Interviewer: The target is a bacterial NH(3)-dependent NAD(+) synthetase, with this sequence: MLRARAPASDDSGRDVPADPALTESEDELLFRALVLGGRDYLHKTGHRKVLLGLSGGIDSAVTCALAVAALGPENVLGVAMPGKYSSDHALADADDLAKRLGIRCITVPIAPPFDGLRESIDPALASIDERALGSALPDIAEENLQSRTRGTILMALSNRTGALLLTTGNKSELAVGYCTLYGDMNGGLSLLSDVPKLRVYALARWMNAHPAEAGFATPPIPISTIEKPPSAELAPDQRDDDSLPPYDVLDEIVDRYVERKQAVASIVRETGFDRDLVARITRLIDINEYKRKQTPVGIKVTTVAFGTGRRVPIAQRWRSG

The starting design is a 63-residue minibinder: GYLYYDDYTVVLRREREDGNIKVILALEDDDGDVFGEVEADNPDIEDLRELVKRLEEIIKEYN

Here is the predicted structure of the unmutated complex.
Amino acid sequence: MLRARAPASDDSGRDVPADPALTESEDELLFRALVLGGRDYLHKTGHRKVLLGLSGGIDSAVTCALAVAALGPENVLGVAMPGKYSSDHALADADDLAKRLGIRCITVPIAPPFDGLRESIDPALASIDERALGSALPDIAEENLQSRTRGTILMALSNRTGALLLTTGNKSELAVGYCTLYGDMNGGLSLLSDVPKLRVYALARWMNAHPAEAGFATPPIPISTIEKPPSAELAPDQRDDDSLPPYDVLDEIVDRYVERKQAVASIVRETGFDRDLVARITRLIDINEYKRKQTPVGIKVTTVAFGTGRRVPIAQRWRSG
Amino acid sequence: GYLYYDDYTVVLRREREDGNIKVILALEDDDGDVFGEVEADNPDIEDLRELVKRLEEIIKEYN
């Protein structure tokens, strides 16, 4: 497209027209980059099939749609793993997703293996006197055990089928360590690990608005999955002191602190966000590095800071080729 | 040098400079070394689709 603009002085700044089509273009670009990167990784590592847990949440839904776009529906297996806290609507949303995408989805309840682990662990703990007894685990210990039980199920299925396990975690939650080692972090490839939470929703909306361009006959993501509150699939009242701020705030802090490398004081000054909030989130980012070092391979889609480019001689190969 | 590119992943970058936007798709390894890239200045949607297509063709040439 030709740009018609008068020669403007850079001293006066440049007027760049706002173009709503550029927002949708960036969502499409993100979609296509993730699909290309995922397909390429799977091809070169010899994997033709993938599997993933379907929770009824947005992250697993978008990951699943990306996998179908990359490999075709016959090469993607969904795994629903209902447990004590799983709601009927979450299971229905996972089933609806599988139908929309044309994939198979199997159901593996977690209670039998979870209960087996408790039956082995609880008596042994009682024998050491400190009274970590009975069925009453601390809430975080029970949550982690459920997550790790799901991770074990998925890895066992991956080994039995030869399919590569995909993780579904997004950049926002990974940054602050809202994830469980050896549980929901299990997998060999992570499609969303560099995608902020709000961009995951943008991808879902873009695919639903443009299903044919995304390679789908109908909108692939259930509307109920998009409209559901992000924390709906945890224990009903377990979102307290450690809860995340709204994602528009969280994603801004993560962008400024991780990608732009701004200090806390600069973030507070420029955003007007509460200082204690910014300090708490940046501390969560700092202390959870050990989890991020154990993240599977991912596709990098980070935004480069203004004025900074990679200094690589091959940057001109596009124009010469 | 090394011409074997199995260690790369696809990377998407954006650069903003003086109101202009440069979109870059690259092949980078874990150390951040770039093995190939395509870019477009102030792209419209058709330019972005072509950008992805061009990177895919480069990937095929490495396989």
């Amino acid at each position: 497209m030709l740009r018609a603009r008068a020669p403007a002085s850079d001293d006066s700044g440049r007027d760049v027209p706002a173009d709503p089509a550029l927002t949708e273009s960036e969502d499409e670009l993100l979609f296509r980059a993730l699909v290309l990167g995922g397909r390429d990784y799977l091809h070169k590592t010899g994997h033709r099939k993938v599997l993933l847990g379907l929770s009824g949440g947005i992250d697993s839904a978008v990951t699943c749609a990306l996998a179908v776009a990359a490999l075709g529906p016959e090469n993607v297996l969904g795994v629903a793993m209902p447990g004590k806290y799983s709601s009927d609507h979450a299971l229905a949303d996972a089933d609806d997703l599988a139908k929309r995408l044309g994939i198979r989805c199997i159901t593996v309840p977690i209670a039998p293996p979870f209960d087996g682990l408790r039956e082995s662990i609880d008596p042994a703990l009682a024998s050491i006197d400190e009274r970590a007894l009975g069925s009453a685990l601390p809430d975080i210990a029970e949550e982690n055990l459920q997550s790790r039980t799901r991770g074990t199920i998925l890895m066992a299925l991956s080994n039995r089928t030869g399919a590569l396990l995909l993780t579904t975690g997004n950049k926002s939650e990974l940054a602050v360590g809202y994830c469980t080692l050896y549980g929901d972090m299990n997998g060999g490839l992570s499609l969303l690990s560099d995608v902020p939470k709000l961009r995951v929703y943008a991808l879902a909306r873009w695919m639903n608005a443009h299903p044919a361009e995304a390679g789908f006959a109908t909108p692939p993501i259930p509307i109920s999955t998009i409209e559901k509150p992000p924390s709906a699939e945890l224990a009903p009242d377990q979102r307290d002191d450690d809860s995340l701020p709204p994602y528009d705030v969280l994603d801004e802090i993560v962008d400024r602190y991780v990608e732009r490398k701004q200090a806390v004081a600069s973030i507070v000054r420029e955003t007007g966000f509460d200082r204690d909030l910014v300090a708490r989130i940046t501390r969560l980012i700092d202390i959870n590095e050990y989890k991020r070092k154990q993240t599977p391979v991912g596709i990098k889609v980070t935004t480069v800071a203004f004025g900074t480019g990679r200094r690589v001689p091959i940057a001109q190969r596009w124009r010469s080729g | 040098g090394y011409l074997y590119y199995d260690d790369y992943t696809v990377v998407l970058r954006r650069e903003r400079e003086d109101g202009n936007i440069k979109v870059i798709l690259a092949l980078e390894d874990d150390d951040g070394d770039v093995f190939g890239e395509v870019e477009a200045d102030n792209p419209d949607i058709e330019d972005l689709r072509e950008l992805v297509k061009r990177l895919e063709e480069i990937i095929k040439e490495y396989n």

How does it sit?

Designer: Every structure and outcome here is a model's prediction, with no laboratory measurement behind it. The binder lays its first strand and its helix against a target helix. On the strand, V10 and L12 form backbone hydrogen bonds with K300 in a target loop, L12 nestles against the target's L29, A33 and V301, and R14 pairs with its E26. On the binder's helix, I45, L48, V52, L55 and I59 follow the target from S25 to D40, while R49 and E56 add salt bridges.

Interviewer: The first round tries R13Y. What happens?

Designer: Predicted affinity decreases. The binder's R13, on the first strand, has no stable contact with the target, yet with tyrosine there the model cannot place the binder reliably. The contacts don't explain it, and the starting design remains the reference.

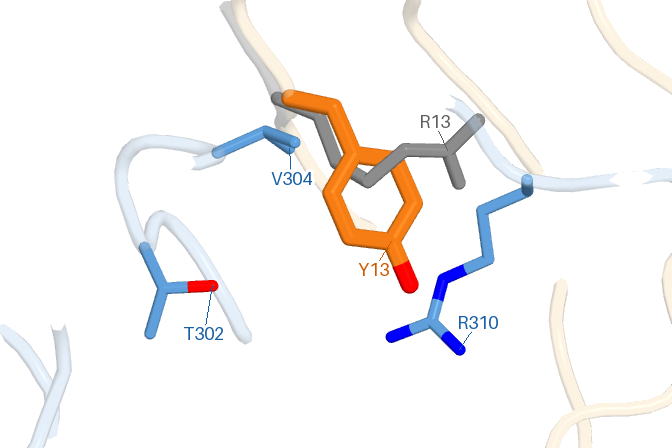
R13Y laid onto the reference pose near target T302, V304 and R310, with the old side chain gray, the new one orange and target residues blue. These views use one predicted model apiece and draw its polar contacts as dashes; the description keeps to bonds found in a majority of the models.

Interviewer: What about Y5N/P43M/D44E/V52Q?

Designer: That variant is less likely to bind, by the model, and its position is uncertain. The three loop residues have little or no target contact, whereas V52, on the helix, rests against the target's R32. A polar glutamine may suit that arginine's hydrocarbon stem less well than valine, but no change is tested alone.

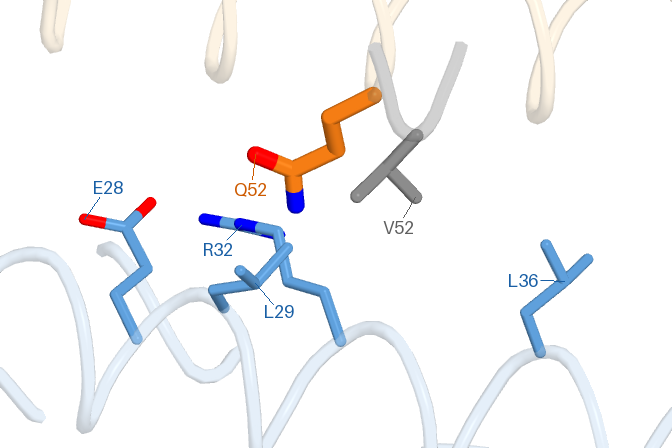
V52Q laid onto the reference pose, beside target E28, L29, R32 and L36.

Interviewer: And T9F/R14M/R16K/R54N?

Designer: It is predicted to bind more weakly, with no dependable placement. Methionine cannot keep the salt bridge from the binder's R14 to target E26, which is one plausible cost. Phenylalanine also adds bulk where T9 only grazes the target, while R16 and R54 have no lasting contacts to lose.

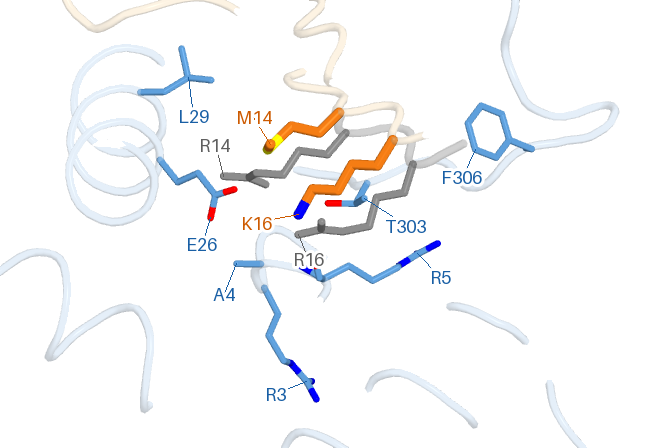
R14M and R16K, with target residues including R3, E26, L29 and T303.

Interviewer: Next comes R13A/E15M/E50D.

Designer: The predicted effect is negative, and again no clear binding arrangement emerges. None of these binder residues, two on the strand and one on the helix, holds the target steadily, so the contacts offer no reason.

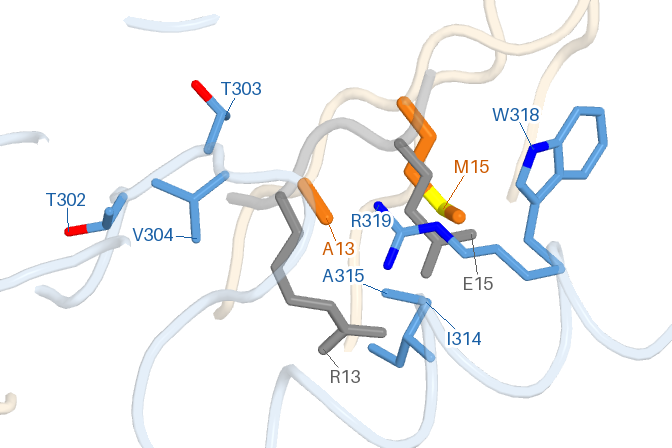
E15M and R13A, with target residues including T302, V304, I314 and W318.

Interviewer: How does Y8E/R14S/E17S/E37D fare?

Designer: It is expected to be a weaker binder, and the model is unsure where it sits. The binder's Y8, in a loop, lies against target D40, so glutamate would bring like charges together. Serine at 14 also gives up the pairing with target E26. Either could matter, while the binder's E17 and E37 have little or no contact. We still have the starting design as reference.

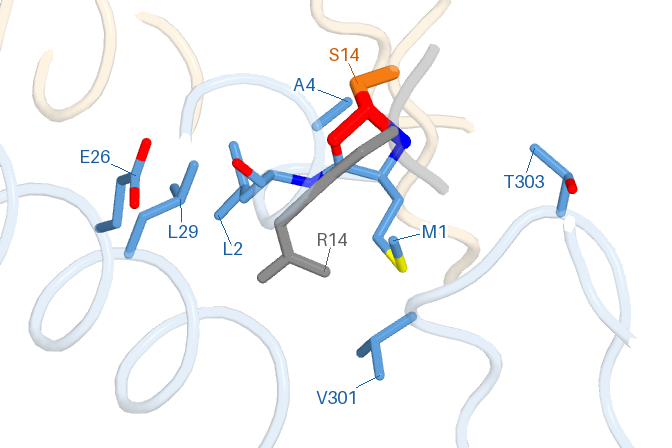
R14S, with target residues including E26, L29, V301 and T303.

Interviewer: What does V11A do?

Designer: Predicted affinity increases, and this becomes the reference. Alanine leans on the target's K300 just as valine does, but the binder shifts and its V10 loses a backbone hydrogen bond to that lysine. A smaller side chain may let the strand settle more comfortably, though the contacts show no obvious gain.

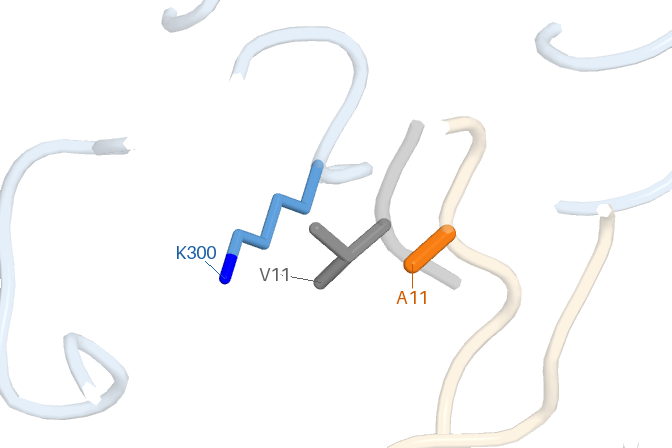
V11A beside target K300.

Interviewer: On that reference, what comes of L12M/L48S/R49E/V52Y?

Designer: It is far less likely to bind, by the model, which finds no convincing fit. All four positions are at the interface. The binder's R49 bridges to target E28 and E213, so glutamate would turn attraction into repulsion. Serine removes most of the surface that L48 offers target S25 and L29, and the hydrophobic contacts at binder positions 12 and 52 are reshaped. Their shares of the loss can't be separated.

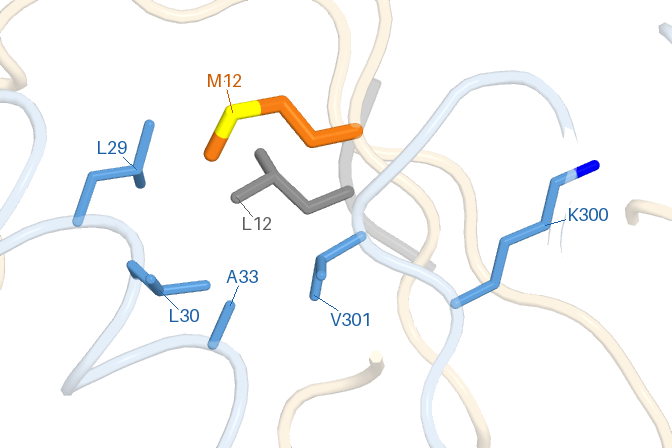
L12M laid onto the reference pose, among target L29, L30, A33, K300 and V301.

Interviewer: And I45K alone?

Designer: Predicted affinity is essentially unchanged. Isoleucine, early in the binder's helix, sits against target S25 and E28. Lysine instead forms a salt bridge with target E213 as the binder shifts. The trade looks roughly even, and it isn't carried forward.

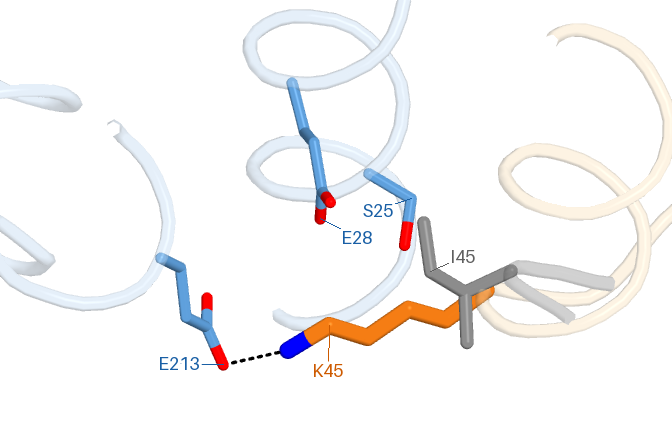
I45K with target S25, E28 and E213.

Interviewer: The next round is Y8E/G32L/V52D/E56A.

Designer: Predicted affinity decreases sharply, and the binder has no trustworthy position. Alanine cannot keep E56's salt bridge to target R39 and offers less surface to target L36. Aspartate at 52 might seem a partner for target R32, but it replaces valine's nonpolar contact. Y8E again adds acid near target D40, and G32L stiffens a binder loop that makes no stable contact. Any of them may contribute.

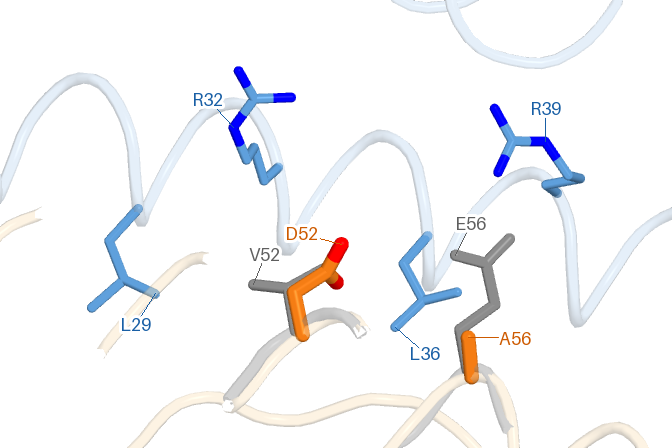
V52D and E56A laid onto the reference pose, with target L29, R32, L36 and R39.

Interviewer: What about A11M/L12I/R13K/D31E?

Designer: This is expected to be a much weaker binder, and its placement is unresolved. Methionine adds bulk beside target K300, where shrinking the side chain is favorable. Isoleucine branches closer to the backbone than the binder's L12 and may fit poorly against target L29, A33 and V301. Both are inferences, since binder positions 13 and 31, which lack steady contacts, change too.

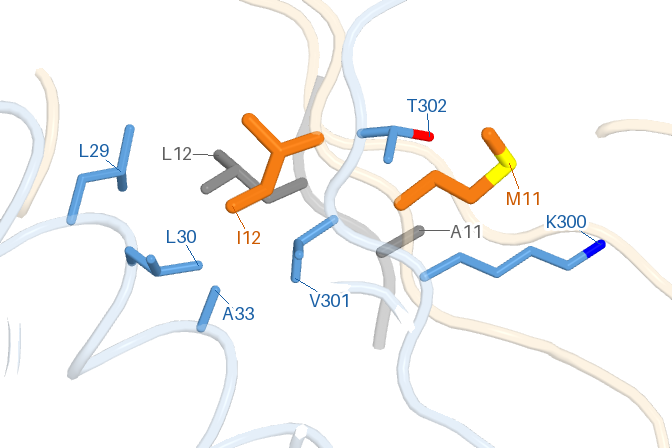
L12I and A11M, with target residues including L29, A33, K300 and V301.

Interviewer: And the single change T9I?

Designer: The predicted effect is negative. On the binder's strand, threonine brushes target Y41, V297 and G298. The binder shifts with isoleucine, which only skims target K44, V297, G298 and K300. The extra hydrophobic surface seems to find no snug seat here, and the V11A design stays the reference.

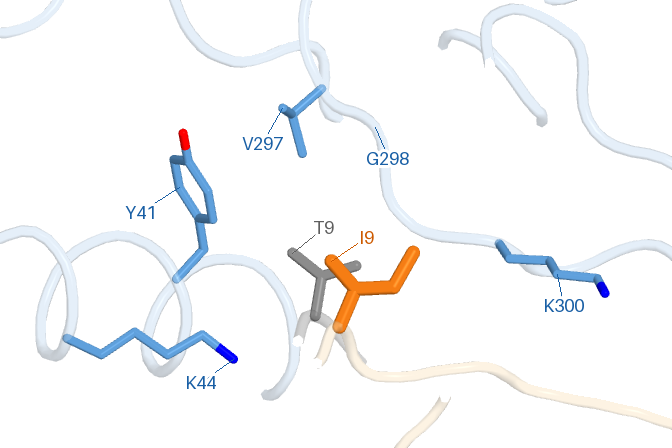
T9I with target Y41, K44, V297, G298 and K300.

Interviewer: Then D6T/T9I/D29N/L48K?

Designer: It is predicted to bind much more tightly and takes over as the reference. On the helix, K48 keeps leucine's contacts with target S25 and L29, adding a hydrogen bond to S25 and a salt bridge to target E26. Lysine's long stem and charged tip suit such a mixed surface. In the shifted pose, the binder's T6 lies firmly against target K44, its I9 settles against target Y41, V297 and I299, and its V10 regains the backbone bond to K300. The binder's N29 stays out of contact.

Interviewer: So can any one change take the credit?

Designer: No. T9I is unfavorable alone, so any benefit from it presumably depends on the accompanying changes, and those are not tested separately.

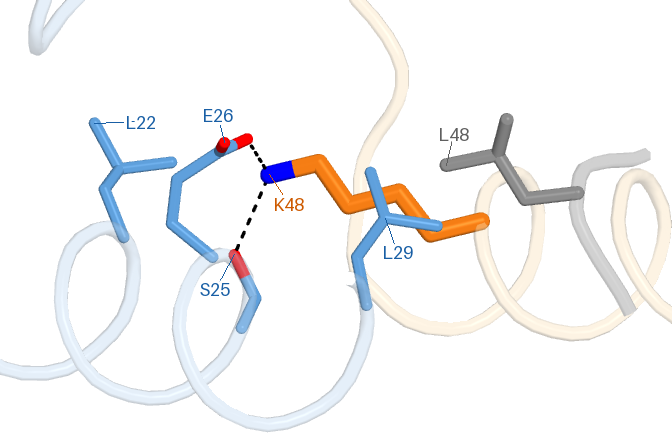
L48K with target L22, S25, E26 and L29.

Interviewer: What follows from I45K/L55M/N63H?

Designer: It is more likely to bind, by the model, and all three changes are carried forward. The binder's K45 touches target S25, this time without bridging to E213. Its M55 keeps leucine's contact with target L36, and its H63, like the asparagine, merely brushes target H43. As the pose moves, the binder's D30 gains a backbone hydrogen bond to target T308, while its V10 and E28 lose a hydrogen bond and a salt bridge, respectively, to target K300. That mixed balance points to no single cause.

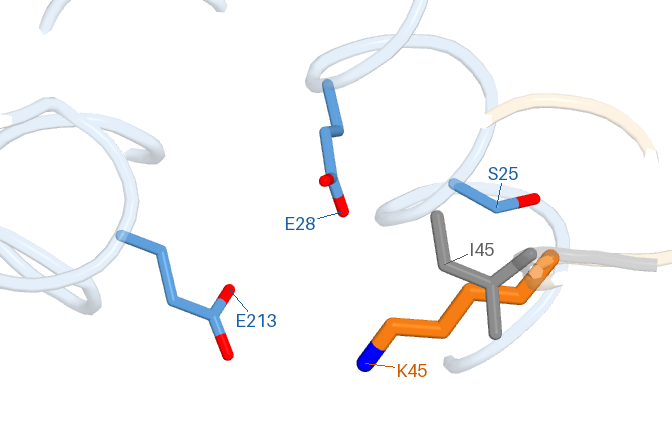
I45K shown with target S25, E28 and E213.

Interviewer: How about Y8D/I9L/L25F/R49V?

Designer: The predicted effect is strongly negative, and the model settles on no reliable arrangement. Valine removes the salt bridges from the binder's R49 to target E28 and E213. Aspartate at 8 brings acid near target D40, leucine at 9 alters the fit against target Y41 and V297, and phenylalanine enlarges a second-strand residue that just reaches target A33. Several of these could be costly.

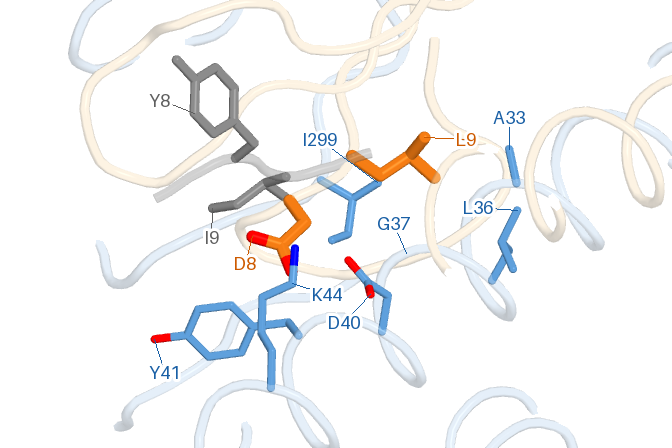
I9L and Y8D laid onto the reference pose, with target residues including D40, Y41, K44 and I299.

Interviewer: And R16E/V23I/D30E?

Designer: Predicted affinity stays about level, so the reference stands. The binder's E16 comes faintly into contact with target R3 and R5, its I23 grazes target L29 as valine does, and its E30 keeps the contacts with target T308. The pose shifts and the binder's E28 recovers its salt bridge to K300, with no clear net benefit.

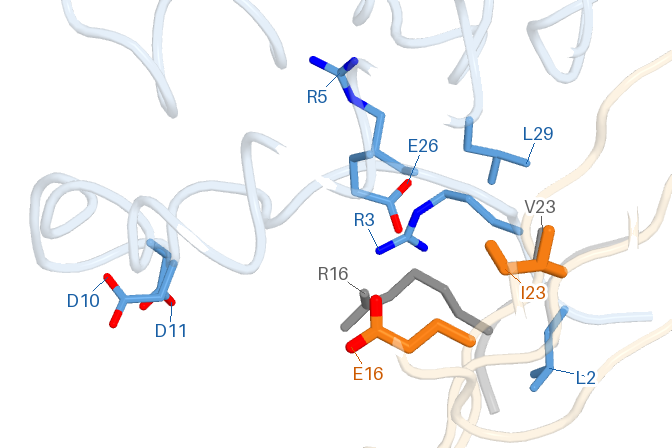
R16E and V23I, with target residues including R3, R5, E26 and L29.

Interviewer: Which design comes out best overall?

Designer: The one carrying D6T/T9I/V11A/D29N/I45K/L48K/L55M/N63H. Its modelled interface is confident, and it is expected to be a much stronger binder than the start. Its sequence is: GYLYYTDYIVALRREREDGNIKVILALENDDGDVFGEVEADNPDKEDKRELVKRMEEIIKEYH

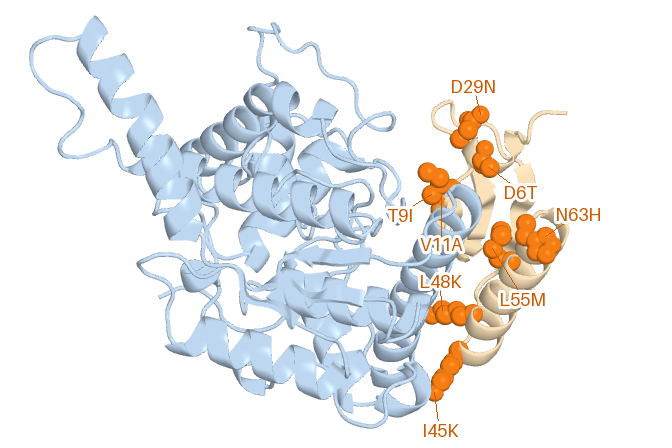
The final complex, with the target pale blue, the binder pale orange and side chains that differ from the start as orange spheres.

Interviewer: What does this target want from a binder?

Designer: The predictions favor a strand against the target's K300 loop, with a small residue at binder position 11 and leucine at 12 to bond to K300's backbone and meet L29, A33 and V301. Isoleucine at 9 fits against target Y41 and V297, but is favored only alongside other changes. Along the binder's helix, nonpolar side chains at 52, 55 and 59 cover target R32 and L36. The target's acidic E26, E28 and E213 are best met by positive residues, here R14, K48 and R49.

The predictions disfavor variants that remove R14 or R49, put acid at binder position 8, replace V52 with a polar or bulky residue, or crowd position 11, although that evidence comes from combined changes. They also favor keeping the binder's R13, despite its lack of steady contact.